Researcher: The target is the TfoX/Sxy family transcriptional regulator of competence genes from Knoellia remsis.

Target sequence: MPGVPVRGTMARMAYDEVLAQRVREIVGGDPDVTERKMFGGLGFMFGGSMGVAAASRGALMVRVDPEESEALTARAGVERMEMKGRSMAGWLLVDQSVLEGDAALEEWVERGADFARSLPPKE

Starting minibinder: HHFTDKQIEIILKILLKFIIEKGKDDDSIVVFLYKMKEILEELPSEEAYKILYNFLSKEFGIPPEEINKLIKEIKKALQ

The two are predicted to dock like this:
């Protein structure tokens, strides 16, 4: 199982390349989309704001309307990204088991993209 | 060996403050902190410090002096 790629090397900052390619195939034709390599993820930027990021182990980070985030965590395999005593409202982690089907992945990618595009343009 | 849950909370708060002071954008902060939480939970403390050092140096371009100072601050806070 490709788990933590950092054992024995300090240079491995893994995100799931297969997931990244699947996301790229969904959004790669959009002219406002760019990719940004980050610590532990490959971010997909929509109009300059991150809407989703491919993380390790097939998980997808998804930016959503903060007011929707609690309701969305009711879905199996969806968690809010928060630290104790501080919420990162509007950021969800979607487990790989939710994303096996292309339709589910497309839904989550479009949700993150739509929210990111609703933000003021960055540039 | 491994950090306790309380220690991880302390480390992440110190890292958040440090990264915000470096002017990193919200997207980078979110991804960084979540990956660091994963690493701190899974790996022995010595390996986690090495990974943190490497990430700050390579990903954020932080000079070695500042990284060493940050790690000292973390270790002092955990005593």
């Amino acid at each position: 199982m490709p788990g933590v790629p950092v054992r024995g090397t300090m240079a491995r900052m893994a995100y799931d390349e297969v997931l990244a390619q699947r996301v790229r195939e969904i959004v790669g034709g959009d002219p406002d989309v760019t990719e940004r390599k980050m610590f532990g993820g490959l971010g997909f930027m929509f109009g300059g704001s991150m809407g989703v990021a491919a993380a390790s182990r097939g998980a997808l980070m998804v930016r959503v309307d903060p007011e929707e985030s609690e309701a969305l965590t009711a879905r199996a395999g969806v968690e809010r990204m928060e630290m104790k005593g501080r919420s990162m409202a509007g950021w969800l982690l979607v487990d790989q088991s939710v994303l096996e089907g292309d339709a589910a992945l497309e839904e989550w990618v479009e949700r993150g993209a739509d929210f990111a595009r609703s933000l003021p343009p960055k540039e | 060996h491994h950090f306790t849950d309380k220690q991880i909370e302390i480390i992440l708060k110190i890292l958040l403050k440090f990264i915000i002071e470096k002017g990193k954008d919200d997207d980078s902060i979110v991804v960084f902190l979540y990956k660091m939480k994963e690493i701190l939970e899974e790996l022995p403390s010595e390996e986690a410090y090495k990974i943190l050092y490497n990430f700050l140096s390579k990903e954020f371009g932080i000079p070695p002096e500042e990284i060493n100072k940050l790690i000292k601050e973390i270790k002092k806070a955990l005593q």

Modeller: All the structures and binding outcomes here are computational predictions, and none has been measured.

Researcher: What does K13E do, in the binder's first helix?

Modeller: It is expected to enhance affinity, and this mutant becomes the template. Lys13 only grazes the target's Met83 and Lys84, whereas Glu13 rests against Lys84. An acid is probably a better neighbour for that lysine than another positive charge. Binder Lys35 also gains a hydrogen bond to the backbone of target Met13.

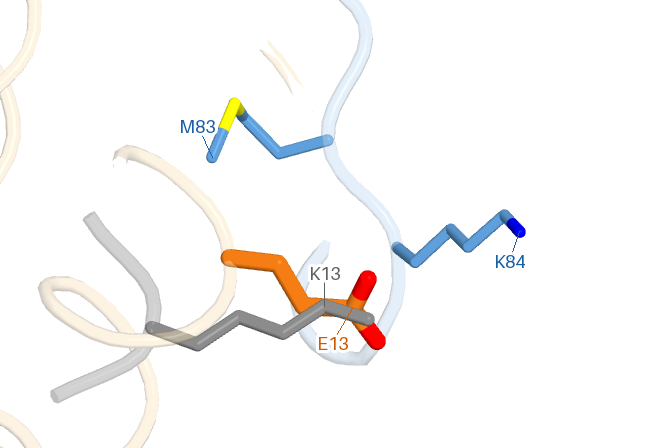
K13E beside target Met83 and Lys84, with the old side chain gray, the new one orange and the target's residues blue. In every panel, a dashed line is a polar contact in that particular model; only those that persist from model to model count as bonds in the text.

Researcher: And D27V, in the second helix?

Modeller: That is predicted to be strongly deleterious, so Asp27 stays. The aspartate forms a salt bridge with target Arg63, lies against Met50 and hydrogen-bonds to its backbone. Valine touches the target's Met38, Met50 and Trp91, but can make neither polar interaction, and the binder shifts. Hydrophobic contact seems a poor substitute for this polar anchor.

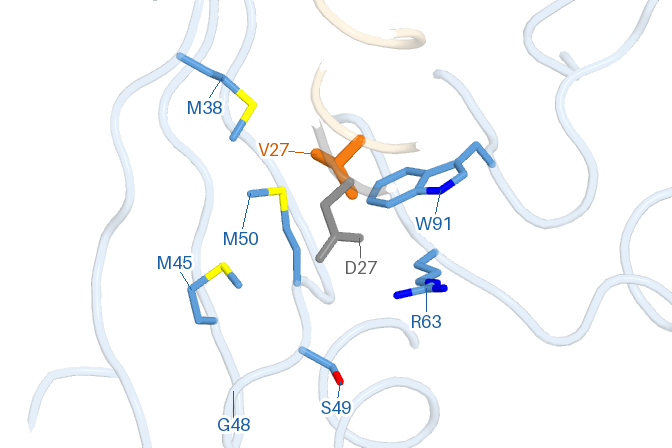
D27V with target Met38, Met50, Arg63 and Trp91.

Researcher: How does E38M fare, further along that helix?

Modeller: It underperforms the template in silico. Glu38 lies against target Met13 and hydrogen-bonds to Ser56. Methionine gives up both for a contact with target Arg57. A carboxylate likely suits the neighbouring hydroxyl and positive charge better than a nonpolar chain does.

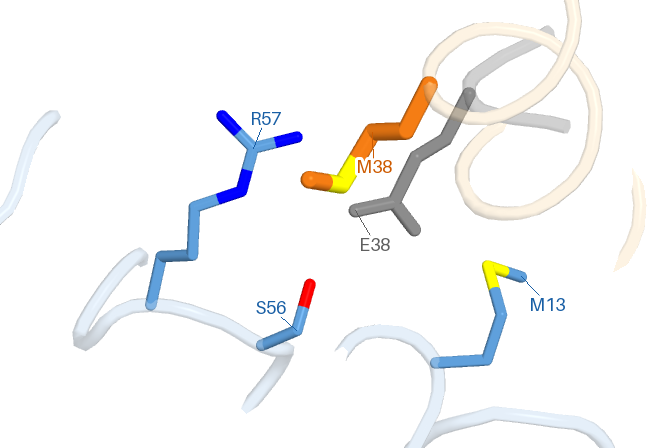
E38M near target Met13, Ser56 and Arg57.

Researcher: What about F32S, also in the second helix?

Modeller: The swap is expected to reduce affinity. Binder Phe32 sits against Phe39, in a target loop. Serine still reaches that ring but offers far less nonpolar surface, which may explain the result. The binder also moves: its Ser28 loses a hydrogen bond to target Arg36, and its Tyr34 comes away from target Met61.

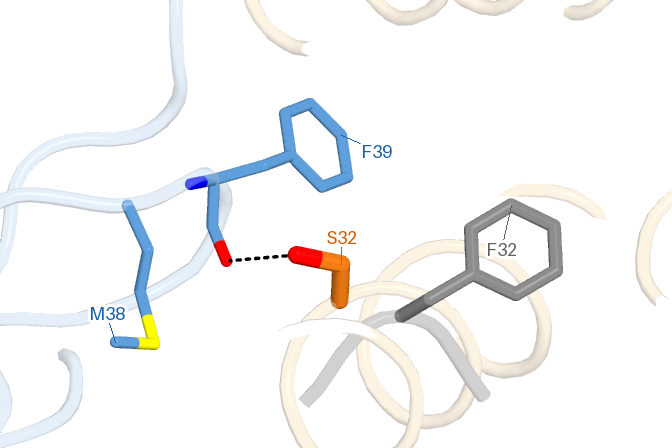
F32S next to target Met38 and Phe39.

Researcher: What happens with Y34L?

Modeller: It underperforms by a wide margin in silico. Binder Tyr34, midway along the second helix, lies against the target's Met61, Met81 and Leu93. Leucine touches the same residues, so the partners alone don't explain the drop. My inference is that a broad, flat ring fills this hydrophobic site better than a shorter, branched chain.

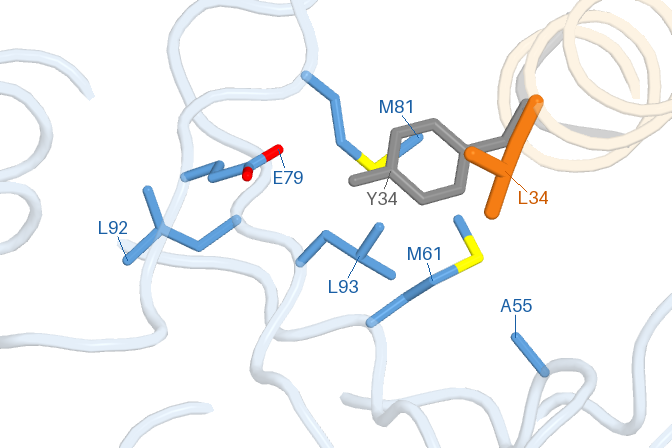
Y34L among target Met61, Met81 and Leu93.

Researcher: And E9K, back in the first helix?

Modeller: This one is predicted to be beneficial and joins K13E in the template. Neither Glu9 nor Lys9 holds a steady contact with the target here, so the effect looks indirect. Binder Glu13 now also touches target Met83 and hydrogen-bonds to the Lys84 backbone, while binder Tyr34 gains a hydrogen bond to the target's Met81 backbone. Lys9 is about one helical turn from Glu13 and might help position it.

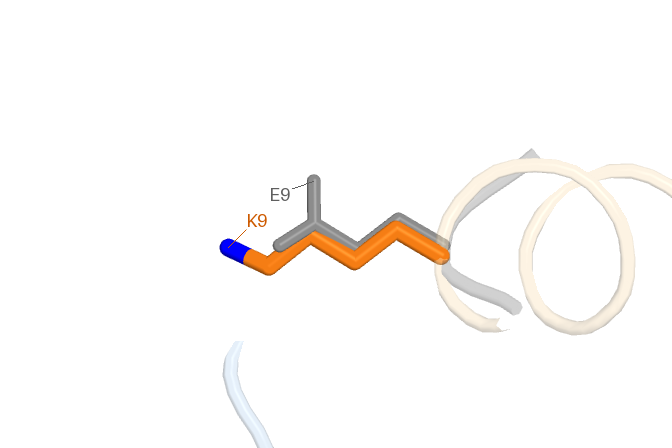
E9K, with no target residue close enough to be drawn.

Researcher: What does F55A do, in the third helix?

Modeller: Affinity is expected to fall. Binder Phe55 spans the target's Met10 and Phe39, while alanine reaches only Phe39. The binder settles differently, and its Glu13 loses the contacts it had just gained. As at position 32, a large ring seems to cover target Phe39 better than a small side chain can.

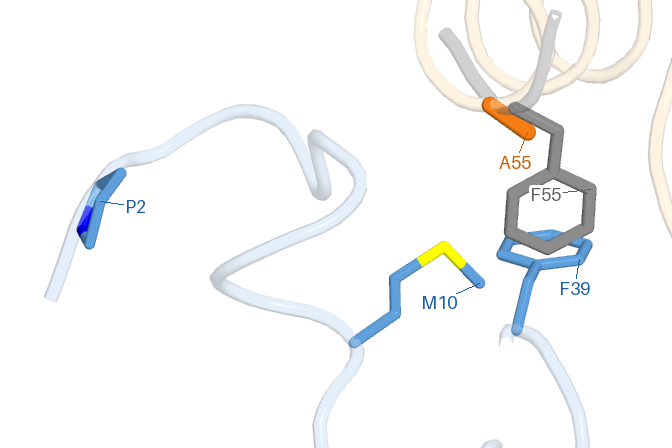
F55A with target Pro2, Met10 and Phe39.

Researcher: How about D26E+L70V, in the second and fourth helices?

Modeller: The pair outperforms the template in silico, and both swaps carry forward. Asp26 has no steady target contact, but Glu26, longer by a methylene, forms a salt bridge with target Arg63 and a hydrogen bond with Trp91. Position 70 has no steady contact as leucine or valine. Elsewhere, binder Lys9 now hydrogen-bonds to the backbone of target Glu82, and binder Leu16 meets target Ser87. The glutamate's reach is a plausible cause, though no mutant separates the two swaps.

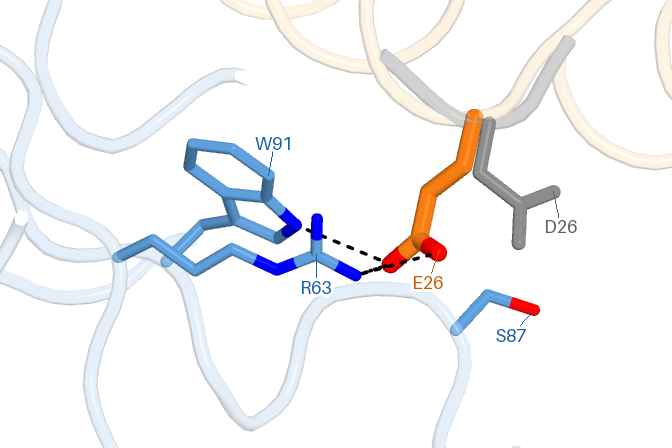
D26E near target Arg63, Ser87 and Trp91.

Researcher: What is the prediction for V30P, in the second helix?

Modeller: It is predicted to be deleterious. Proline touches target Met88 and Trp91 just as valine does, but the binder's first helix loses contacts with the target's Met81, Glu82 and Ser87. Proline lacks a backbone amide hydrogen and may distort the second helix enough to disturb its neighbour.

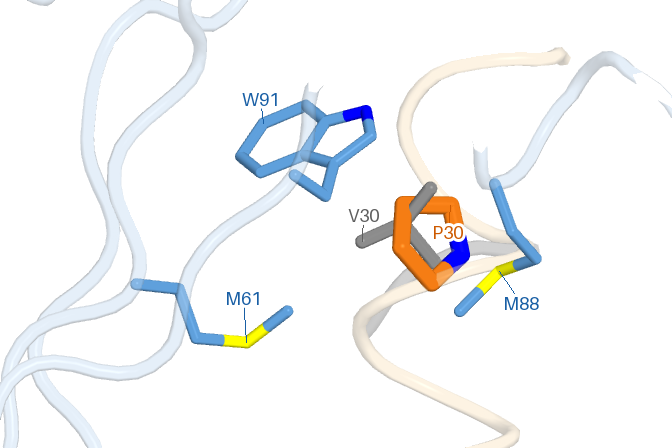
V30P against target Met61, Met88 and Trp91.

Researcher: And D25Y, in the loop before that helix?

Modeller: The swap is expected to reduce affinity sharply. Binder Asp25 forms a salt bridge with target Arg36, whereas tyrosine rests on Ser87 instead. Binder Glu26 switches to Arg36 and abandons Arg63. This suggests that the two arginines are best served by separate acids.

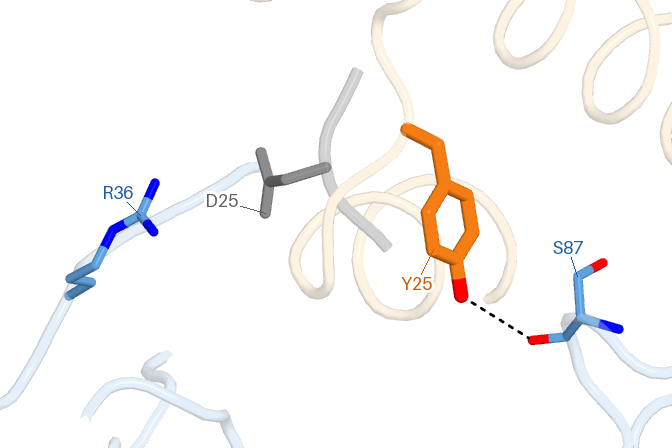
D25Y with target Arg36 and Ser87.

Researcher: What does Y34F show?

Modeller: It is predicted to be neutral, and the template keeps Tyr34. In this template, tyrosine lies against the target's Met61, Met81, Met88 and Leu93 and hydrogen-bonds to the backbone at Met81 and Trp91. Phenylalanine loses those bonds but keeps the packing and also touches Trp91. Taken with Y34L, this implies that the aromatic ring matters much more than the hydroxyl.

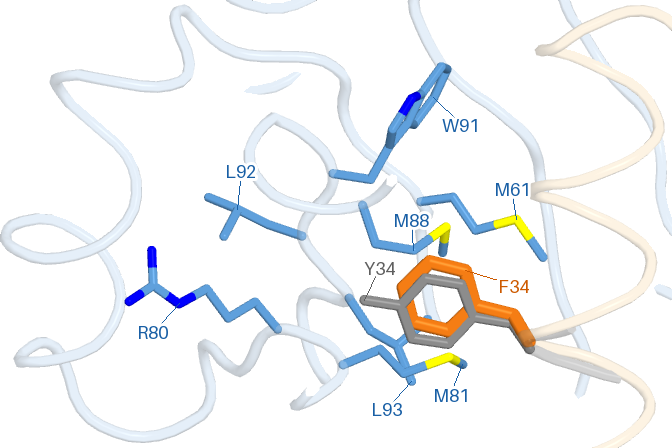
Y34F surrounded by target Met61, Met81, Met88, Trp91 and Leu93.

Researcher: How does E59I+F60Q do, in the third helix?

Modeller: It underperforms badly in silico. Binder Glu59 and Phe60 both lie against target Phe39, and Glu59 hydrogen-bonds to its backbone. Neither replacement keeps a steady target contact, and binder Lys58 ends up near the like charge of target Arg12. Uncovering Phe39 is a likely cost, but I can't divide it between the swaps.

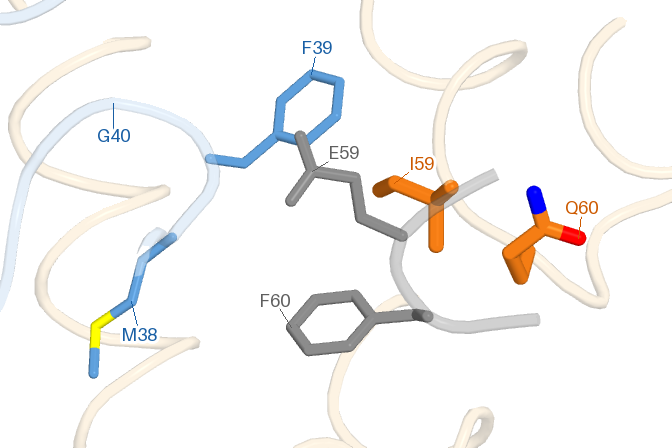
E59I and F60Q beside target Met38, Phe39 and Gly40.

Researcher: What about V31W+K50L, in the second and third helices?

Modeller: A large loss of affinity is expected. Binder Val31 nestles among the target's Met38, Phe39, Met50 and Met61. Tryptophan leaves Met50, spreads to Gly40, Gly41, Ala53 and Ala55, and hydrogen-bonds to the Phe39 backbone. The binder shifts, and its first helix loses contacts. Binder position 50 has no steady target contact either way, so I suspect the tryptophan is too bulky, though K50L could contribute.

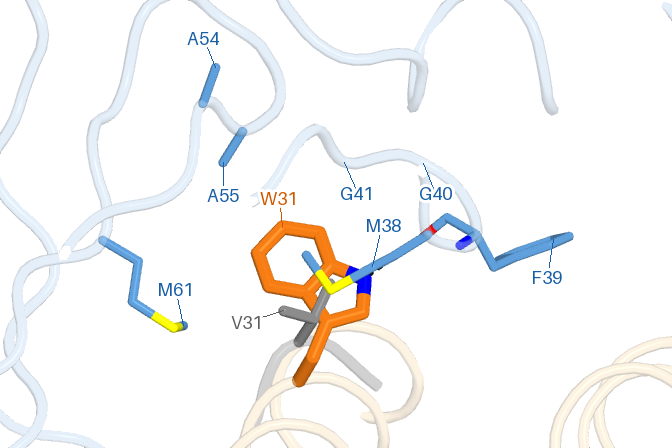
V31W with target Met38, Phe39, Gly40, Gly41, Ala55 and Met61.

Researcher: And E26F+P44F?

Modeller: That mutant is predicted to be highly deleterious. Its placement on the target is too uncertain to describe new contacts. Phenylalanine cannot replace the salt bridge from binder Glu26 to target Arg63, or its hydrogen bond to Trp91. Binder Pro44 has no steady target contact but may shape the loop after the second helix, so either swap could be responsible.

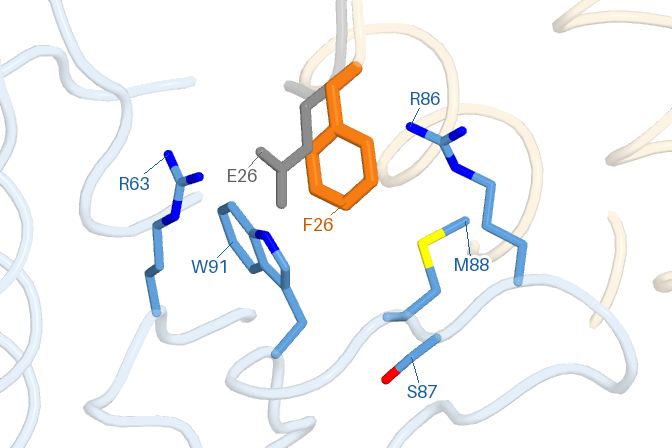
E26F near target Arg63, Ser87, Met88 and Trp91.

Researcher: What does V30I do?

Modeller: It underperforms the template in silico. Isoleucine keeps valine's contacts with target Met88 and Trp91, but binder Glu26 loses its hydrogen bond to Trp91, and the first helix loses its contacts with target Glu82 and Ser87. The extra carbon may crowd the site. With proline also faring worse, this position seems sensitive to exact shape.

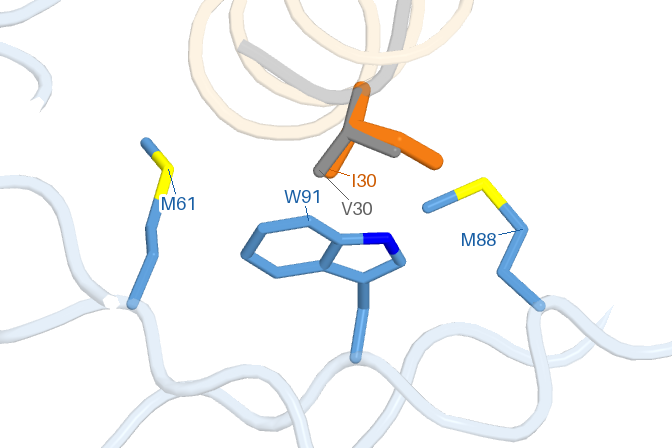
V30I beside target Met61, Met88 and Trp91.

Researcher: How does E13K+E59Q fare?

Modeller: It is expected to reduce affinity, so the template stands. Binder Gln59 preserves the glutamate's packing and hydrogen bond at target Phe39. Binder Lys13, however, has no steady target contact, where Glu13 engages Met83 and Lys84, and other first-helix contacts go too. Since K13E alone is predicted to help in the starting design, its reversal is the likelier cause, although the lost charge at position 59 may also matter.

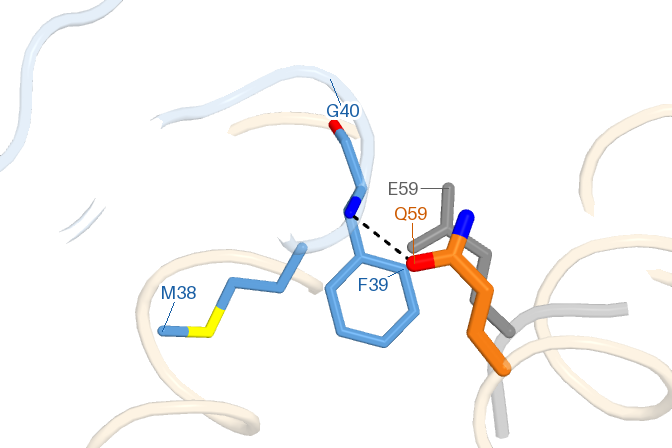
E59Q next to target Met38, Phe39 and Gly40.

Researcher: Which design comes out best overall?

Modeller: The one carrying E9K+K13E+D26E+L70V. It far outperforms the starting design in silico, and its interface is predicted with confidence.

Final sequence: HHFTDKQIKIILEILLKFIIEKGKDEDSIVVFLYKMKEILEELPSEEAYKILYNFLSKEFGIPPEEINKVIKEIKKALQ

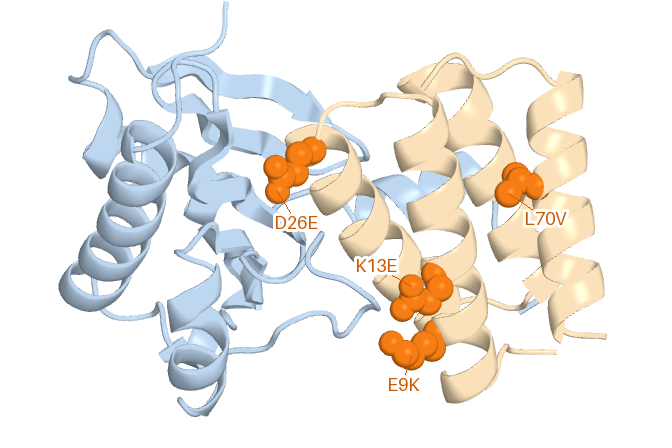
The whole final complex, with the target pale blue, the binder pale orange and the side chains that differ from the start as orange spheres.

Researcher: So what does this target want from a binder?

Modeller: The predictions favor a closely fitted hydrophobic second helix with acids at its edges. On the binder, that means valines at 30 and 31 against the target's methionine-rich surface, and an aromatic ring, tyrosine or phenylalanine, at 34. Binder Phe32, Phe55 and probably Phe60 cover target Phe39, while position 59 hydrogen-bonds to its backbone.

Around that core, they favor binder Asp25 facing target Arg36, binder Glu26 and Asp27 facing target Arg63, and binder Glu38 by target Ser56 and Arg57. In the first helix, Lys9 and Glu13 suit the target loop from Glu82 to Lys84.

They argue against trading those acids for hydrophobic residues, shrinking the aromatic rings, placing lysine at 13, or putting proline or isoleucine at 30. A bulky residue at 31 is probably best avoided too.